Antibody Fv designs against a Sphingomonas ferredoxin family protein

The target is a ferredoxin family protein from Sphingomonas: MTDPNADQSAHRPIIDRNRCEGKAACVPACPWDALVVAPLPKVARQGLSLRGILKGYAHGWQQAVLVDPSACRGCRMCEAVCPEQAIYFLSDGGR

The starting Fv, numbered sequentially along each chain, is: VH: QVQLVQSGAEVKKPGASVKVSCKVSGYTSTEYAIHWVRQAPGKGLEWMGGFYTYEGLPIYAQKFQGRVTMTEDTSTDTAYMELSSLRSEDTAVYYCATLQRRDGPGKYLAPWGQGTLVTVSS VL: QSVVTQPPSVSAAPGQKVTISCSGSSSDFEKLYVSWYQQLPGTAPKLLIYDNSKRESGIPDRFSGSKSGTSATLGITGLQTGDEADYYCGTTERGTGYVVFGGGTKLTVL

Modelled complex:
């Protein structure tokens, strides 16, 4: 049995675009600086739920974006600190 | 080795759009990010934005927000940058480059495509 | 946004040493990592230095990089006429994903 966190390729965070408010707690929590906060481009807003649209207007469409997935070690710190619980990993059933 | 090969030079009129392609070869995963940098004649490098293949999302420089669209076709490993509402000041060489990191904390742009000259003339 | 400043030009004779500076406008620059690029006339930029001081594969050791405080430096010793190029520093802002370049420095070898 191999440690799935040792490979890291299957254990990358996924950001729920309807929950994320761009509060950026996850950015300093990542020891490898793999996450940033950036505005969701307009075409990508069309896929949001009503809740996601309302949050977007309130928070300037800011989202966490995994810009360096190869740096991710699967430590899950970003998930733990997210105040909106917007971050999950594929091992959680691929939400 | 990773190589980036761009589409050929284009001549456009003001108000038109241009779409430059960047064929990526040598990657083994969807974890790369293709960034676009332009250089007007006699000027410096100007970052336009990047497309993060894993997320399927771009991040755009503020100056180009609303005029630029960056996409990728994963079936052909080809990145695209489209710039609309062209003006004469958009005349430049457009480069694609890979933003990456090695064992250290810094990110850098390498390799670079050969560049695509886009001329906007009235 | 971070602003990064380079001198517009530097010059020195063949065989001499030159340095090119790269200065950040804020204390946040101190925590960033600098890369250096060489652009020969008519060509795409080429990575020279990454992580402030590490040379890219195939770059001769007469090219060096360092960083202290809000300033980074590219050093070139044993200048050759083929080193005549534009040189750019670059960095990535933390938290935003933005890439920032200096304005570039034209090196003339006289």
């Amino acid at each position: 049995m191999t440690d799935p966190n040792a490979d890291q390729s299957a254990h990358r965070p996924i950001i729920d675009r309807n929950r994320c408010e761009g509060k950026a707690a996850c950015v300093p929590a990542c020891p490898w600086d793999a996450l940033v906060v950036a505005p969701l481009p307009k075409v990508a807003r069309q896929g949001l739920s009503l809740r996601g649209i309302l949050k977007g207007y309130a928070h300037g469409w800011q989202q966490a974006v995994l810009v360096d997935p190869s740096a991710c070690r699967g430590c899950r710190m970003c998930e733990a600190v997210c105040p909106e619980q917007a971050i999950y990993f594929l091992s959680d059933g691929g939400r | 080795q990773v190589q980036l090969v761009q589409s050929g030079a284009e001549v456009k009129k003001p108000g038109a759009s241009v779409k430059v392609s960047c064929k990526v070869s040598g990657y083994t995963s969807t974890e790369y990010a293709i960034h676009w940098v332009r250089q007007a004649p006699g000027k410096g490098l100007e970052w336009m934005g990047g497309f993060y293949t894993y997320e399927g999302l771009p991040i755009y420089a503020q100056k180009f927000q609303g005029r630029v669209t960056m996409t990728e076709d994963t079936s052909t490993d080809t990145a695209y940058m489209e710039l609309s509402s062209l003006r004469s000041e958009d005349t430049a060489v457009y480069y694609c480059a890979t933003l990456q990191r090695r064992d250290g904390p810094g990110k850098y742009l390498a390799p670079w495509g050969q560049g695509t000259l886009v001329t906007v003339s009235s | 946004q971070s602003v990064v400043t380079q001198p517009p030009s530097v010059s020195a004779a063949p065989g001499q040493k030159v340095t090119i500076s790269c200065s950040g406008s804020s204390s946040d620059f101190e925590k960033l990592y600098v890369s250096w690029y060489q652009q020969l006339p008519g060509t795409a930029p080429k990575l020279l230095i990454y992580d402030n001081s590490k040379r890219e594969s195939g770059i001769p050791d007469r090219f060096s990089g360092s960083k202290s405080g809000t300033s980074a430096t590219l050093g070139i010793t044993g200048l050759q006429t083929g080193d005549e190029a534009d040189y750019y520093c670059g960095t990535t802002e933390r938290g935003t994903g933005y890439v920032v370049f200096g304005g570039g420095t034209k090196l003339t070898v006289l």

All structures and binding outcomes here come from computational prediction, not from measurement.

Trial 1 combines VH L57N and VL G95Y. Once they are made, the predicted interaction with the target is severely undermined. In the starting design, which is the first template, VH L57 in CDR-H2 rests against target L40 and P41, and VL G95 in CDR-L3 forms a backbone-to-backbone hydrogen bond with target V37. The variant cannot be placed reliably on the target. Asparagine may be too polar for the first site, or tyrosine may fit the second poorly.

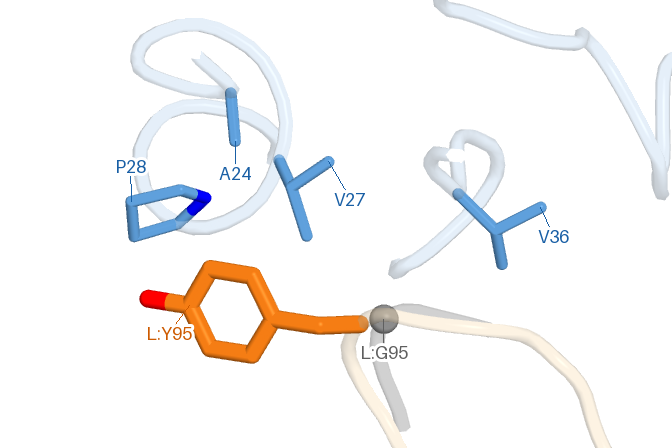
VL G95Y near target A24, V27, P28 and V36, with the old side chain gray, the new one orange and the target's residues blue. Throughout, dashed lines are the polar contacts of just the one model drawn; a bond that most other predictions lack is treated as absent in the text.

Trial 2 pairs VH E31K with VH L57E. The predicted affinity trails that of the template by a wide margin. VH E31, in CDR-H1, forms a salt bridge with target R12 and lies against P69. Lysine reverses that charge, while glutamate at VH 57 brings a charge to a nonpolar contact. No dependable binding mode emerges, and either replacement could be responsible.

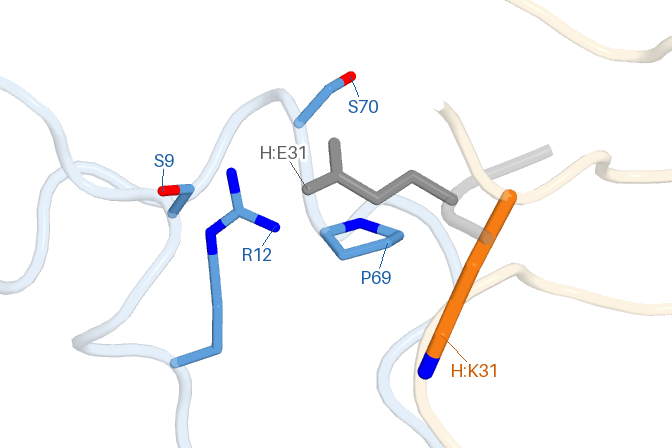
VH E31K laid onto the template's pose, with target S9, R12, P69 and S70.

Trial 3 makes VH L57G and VH R101G. According to the structural model, they sharply decrease binding. In the template, VH R101 of CDR-H3 donates a hydrogen bond to the backbone of target W32, pairs with D68 and touches A71. The variant has no well-defined pose, plausibly because the glycines remove side chains from two separate patches and make both loops more flexible.

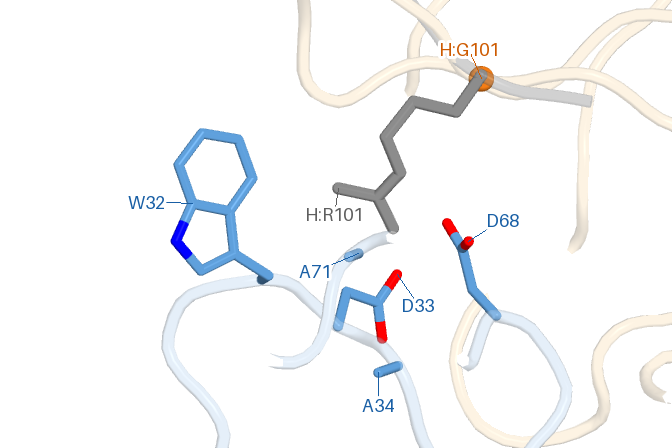
VH R101G superimposed on the template's pose, with target W32, D33, D68 and A71.

Trial 4 adds VH E55L, VH P58Y and VL G95F, which should make binding far weaker, by the prediction. VH E55 forms a salt bridge with target R17, lies along V65 and L66, and hydrogen bonds to the L66 backbone. Leucine has no polar group to offer there. The other replacements remove the rigid proline that meets target P41 and put a ring beside V37. With the variant's position unresolved, the three effects cannot be separated.

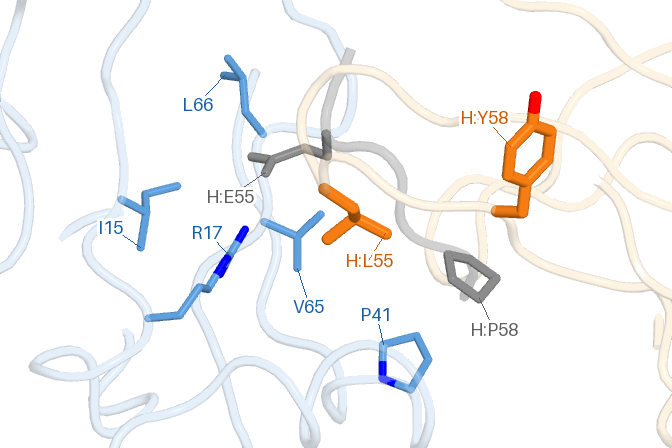
VH E55L and VH P58Y with target R17, P41, V65 and L66.

Trial 5 introduces VH L57Y and VH K107F. Against the target, they make for a much worse predicted binder. VH K107, in CDR-H3, hydrogen bonds to the backbone of target D33 and sits against D68. Phenylalanine brings neither a donor nor a positive charge to this acidic patch, and the tyrosine adds a hydroxyl that may lack a partner near target L40 and P41. No reliable complex is available to test either idea.

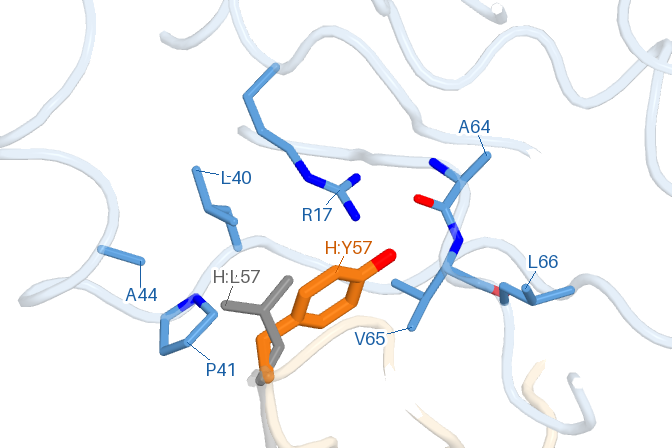
VH L57Y laid onto the template's pose, with target R17, L40, P41 and V65.

Trial 6 makes VH Y54M and VH E55Q. Following these replacements, predicted binding is essentially unaltered. VH Y54 covers target R12, L66 and P69, whereas methionine only grazes P69. Glutamine at VH 55 gives up the R17 salt bridge but keeps the hydrogen bond to the L66 backbone and lies against V65 and V67.

The pose also shifts. VH E31 gains a hydrogen bond to target S70, VH L57 trades L40 for A38 and V65, and VH K107 leaves D68. The gains may offset the losses, and the result suggests that the charge at VH 55 can be spared if the hydrogen bond survives. The starting design remains the template.

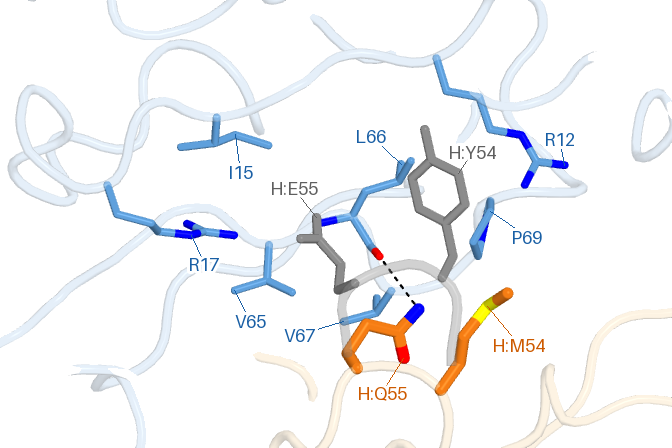
VH E55Q and VH Y54M with target R12, R17, V65, L66, V67 and P69.

Trial 7 tests VH K107R alone. Once it is made, the predicted interaction is strengthened. Arginine keeps lysine's hydrogen bond to the target D33 backbone and its contact with D68, and adds a salt bridge to D68. Its longer reach and broad guanidinium group probably let it serve both partners at once. VH R101 loses contact with target A71, evidently at little cost. This variant becomes the template.

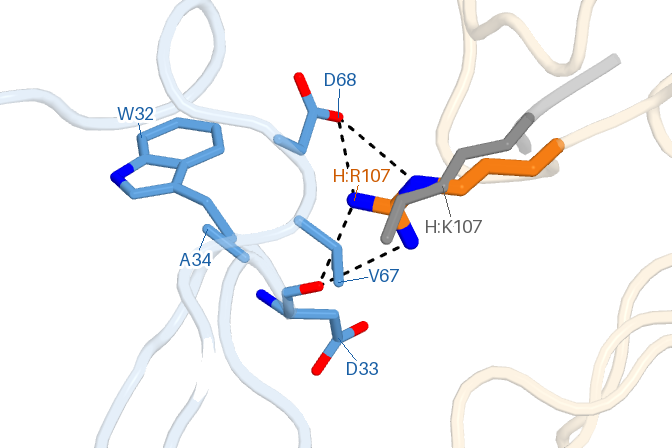
VH K107R with target W32, D33, A34 and D68.

Trial 8 combines VH Y32R and VL G95L. The predicted affinity exceeds that of the template. Leucine at VL 95 retains the backbone hydrogen bond with target V37 and adds hydrophobic contact with V27 and V37, although VH R107 loses some of its packing against D68. VH 32 has no lasting target contact as either residue. Filling the space between the valines is the likelier source of the gain, but leucine is not tested alone. Both replacements are carried forward.

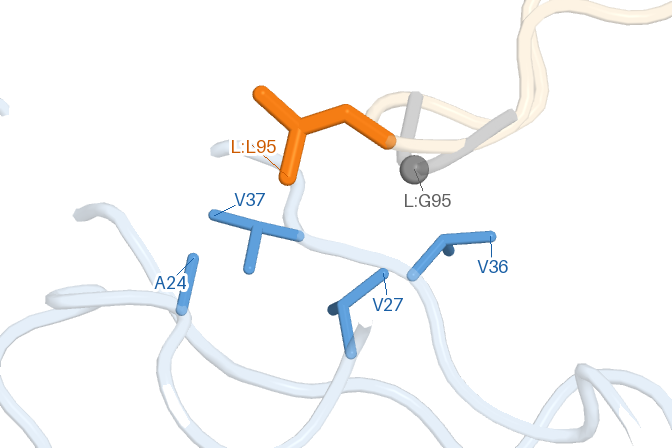
VL G95L with target A24, V27, V36 and V37.

Trial 9 tests VH E31K by itself. According to the structural model, it greatly decreases binding. In this template VH E31 pairs with target R12 and lies against P69 and S70, while the lysine variant finds no convincing pose. Losing the salt bridge and placing a positive charge near R12 may both contribute in this background.

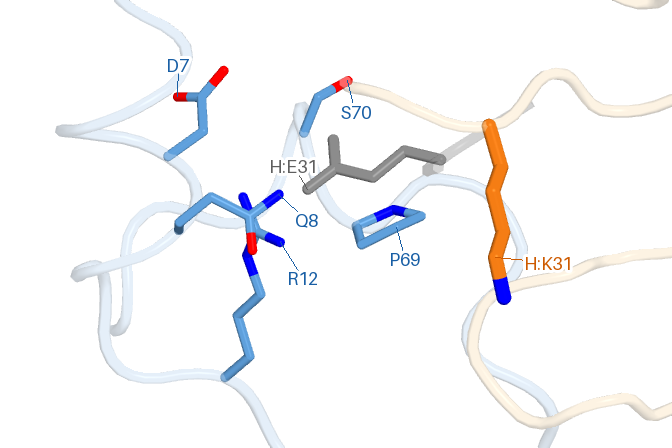
VH E31K superimposed on the template's pose, with target D7, R12, P69 and S70.

Trial 10 adds VH E31K together with VL L32Q and VL T92E, which should make predicted binding tighter. VH K31 stays against target P69 and S70 and reaches the N-terminal segment, touching S9 and forming a salt bridge with D7 in place of the old one with R12. VH R107 regains its packing against D68.

Neither VL position contacts the target steadily, before or after, so the contacts do not explain why the outcome differs from trial 9. The VL replacements may act through loop shape or overall charge. All three enter the template as a set.

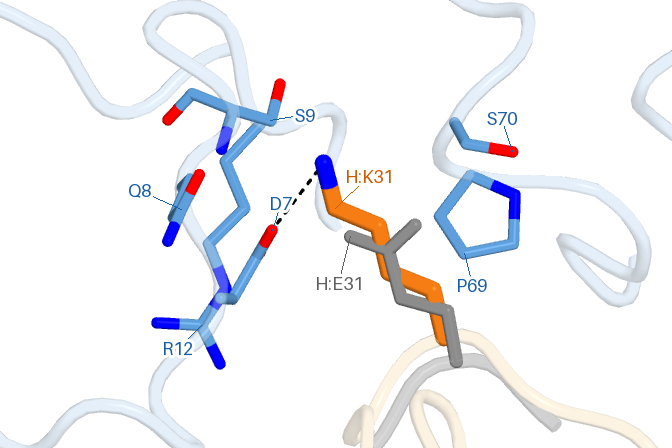
VH E31K with target D7, S9, R12, P69 and S70.

Trial 11 introduces VH T30D in CDR-H1. Against the target, it makes for a practically unchanged predicted binder. Threonine has no consistent contact, and aspartate forms a salt bridge with target R12. The new pair may only repay the cost of shedding water from two charged groups. It is not kept.

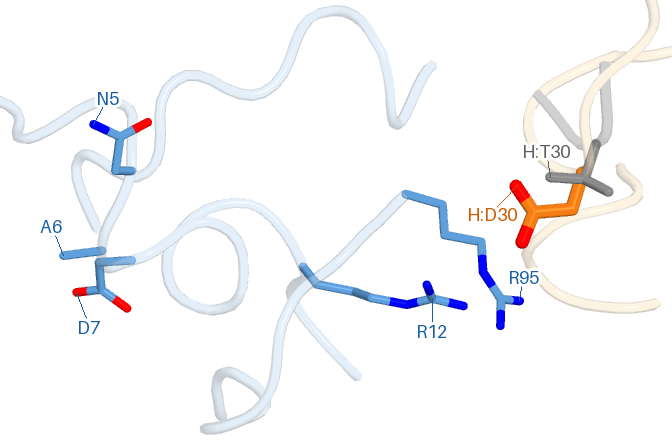
VH T30D with target N5, A6, D7 and R12.

Trial 12 makes VH K31M and VL R94P. Following these replacements, predicted binding is reduced. Methionine contacts target D68 but loses the lysine's contacts with D7, S9, P69 and S70. In CDR-L3, VL R94 forms a salt bridge with target D33, whereas proline only brushes V27, L35 and V36. Each replacement strips a positive partner from a target aspartate, so either or both may account for the decline.

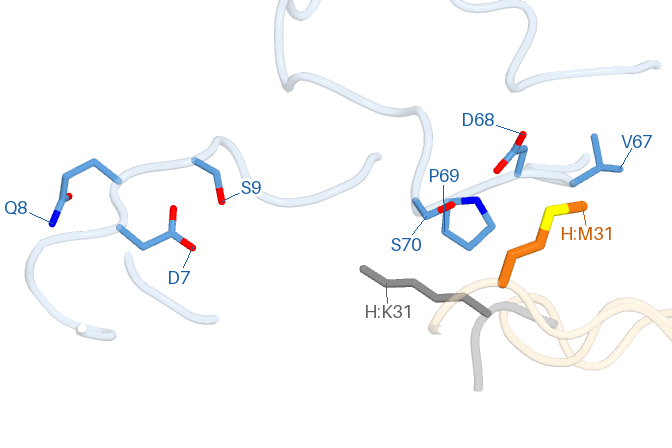
VH K31M with target D7, S9, D68, P69 and S70.

Trial 13 pairs VH G56D with VH L57F. Once they are made, the predicted interaction is strengthened. Phenylalanine keeps leucine's contacts with target L40 and P41 and extends to R17, A38, P39, Q63 and V65, spanning two strands. VH 56 stays out of steady contact. The broad nonpolar ring is the probable source of the gain, though the aspartate could help shape the loop. This also suggests that size alone at VH 57 is not the difficulty in trial 5. Both replacements join the template.

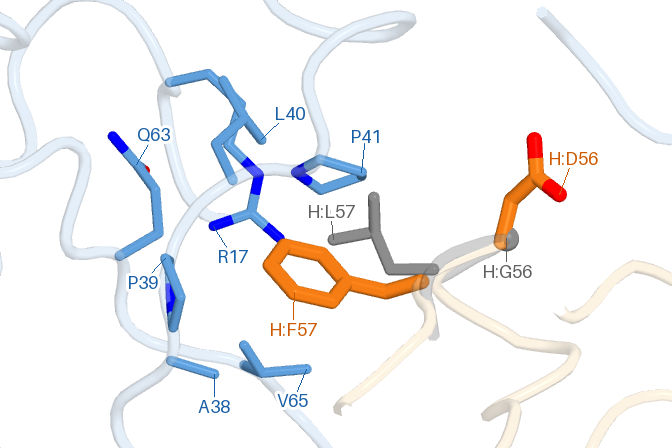
VH L57F and VH G56D with target R17, A38, P39, L40, P41, Q63 and V65.

Trial 14 combines VH R107S and VL T96V. The predicted affinity trails that of the template. Serine loses the hydrogen bond to the target D33 backbone and the salt bridge with D68, and VH R101 picks up contact with D33, including a backbone hydrogen bond. VL 96 skims target V36 and V37 as either residue. The loss therefore most likely comes from the short, uncharged serine, for which VH R101 only partly compensates.

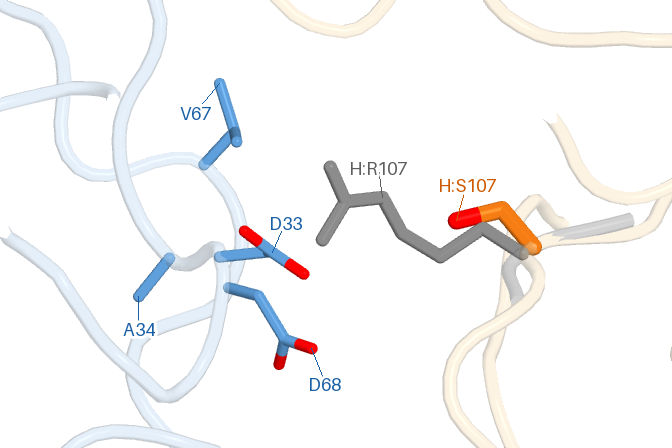
VH R107S with target D33, A34, V67 and D68.

Trial 15 makes VH P58M, VH R101H and VH R107E. According to the structural model, they decrease binding drastically. In the template both arginines pair with target D68, and they hydrogen bond to the W32 and D33 backbones respectively. Histidine is shorter and mostly neutral, and glutamate probably repels the aspartates. The proline facing target P41 is lost too, and the variant's placement is too uncertain to apportion the effect.

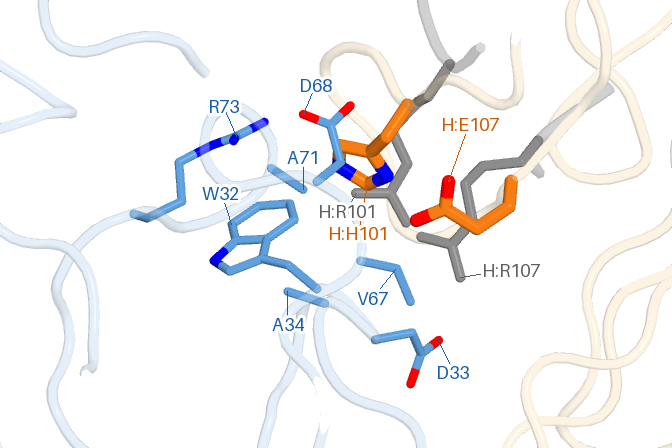
VH R107E and VH R101H with target W32, D33, D68 and A71.

Trial 16 adds VH E55Y, VL T96R and VL G97D, which should make predicted binding far weaker. Tyrosine removes the salt bridge to target R17 and may be unable to keep the hydrogen bond to the L66 backbone. VL T96 lightly touches target V36 and V37, and VL G97 just reaches V36, so the new charges would border a hydrophobic strand. No trustworthy pose is found, and the cause remains open.

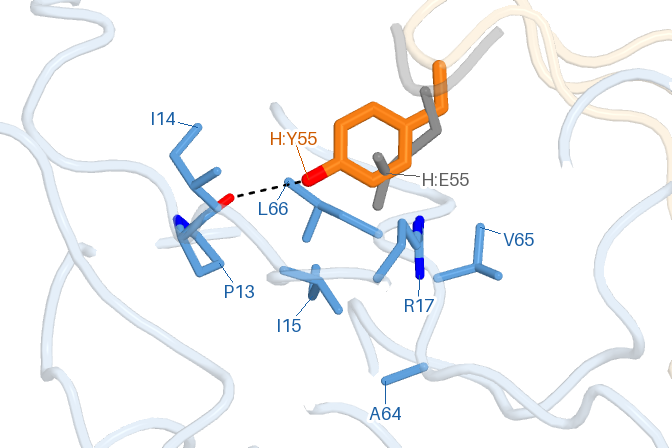
VH E55Y with target I15, R17, V65 and L66.

The best design overall is the template from trial 13. It carries VH E31K, Y32R, G56D, L57F and K107R, and VL L32Q, T92E and G95L. It is predicted to bind far better than the start, with a confidently modelled interface.

Its sequence is: VH: QVQLVQSGAEVKKPGASVKVSCKVSGYTSTKRAIHWVRQAPGKGLEWMGGFYTYEDFPIYAQKFQGRVTMTEDTSTDTAYMELSSLRSEDTAVYYCATLQRRDGPGRYLAPWGQGTLVTVSS VL: QSVVTQPPSVSAAPGQKVTISCSGSSSDFEKQYVSWYQQLPGTAPKLLIYDNSKRESGIPDRFSGSKSGTSATLGITGLQTGDEADYYCGTEERLTGYVVFGGGTKLTVL

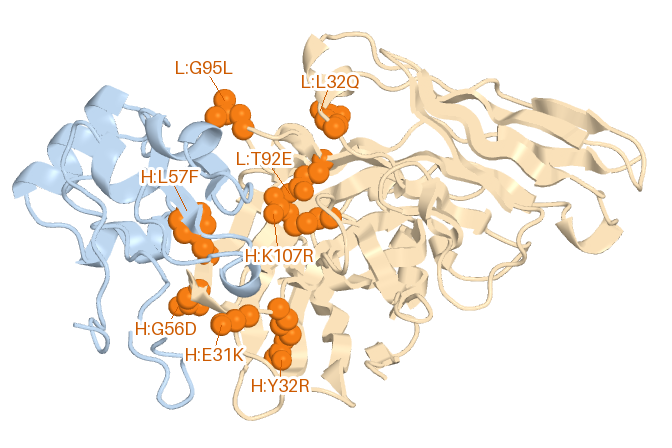
The whole final complex, with the target pale blue, the binder pale orange and side chains that differ from the start as orange spheres.

The predictions favor positive side chains facing the acidic loops at target D33 and D68. VH R101 and VH R107 pair with D68 and hydrogen bond to the target backbone, while VL R94 pairs with D33. Arginine over lysine at VH 107 is the only gain isolated to a single replacement, and every variant that removes one of these charges fares worse.

They also favor nonpolar side chains along the target's strands: phenylalanine at VH 57 over A38 to P41 and V65, and leucine at VL 95 against V27, with its backbone bond to V37 intact. VH Y52, Y54, P58 and I59 complete the packing around target V67, P69, P41 and A38. VH 55 appears to need a hydrogen bond acceptor for the target L66 backbone, with glutamate also pairing with R17.

Choices to avoid are polar residues or glycine at VH 57, aromatics at VL 95, leucine or tyrosine at VH 55, and charges at VL 96 and 97, although all of these are tested only alongside other replacements. Lysine at VH 31 is favored only in the company of VL Q32 and VL E92. In the final model it touches target P69 and S70 without the D7 salt bridge, so the predictions give more reason to build on the acidic loops and the strands than on the target's N-terminal segment.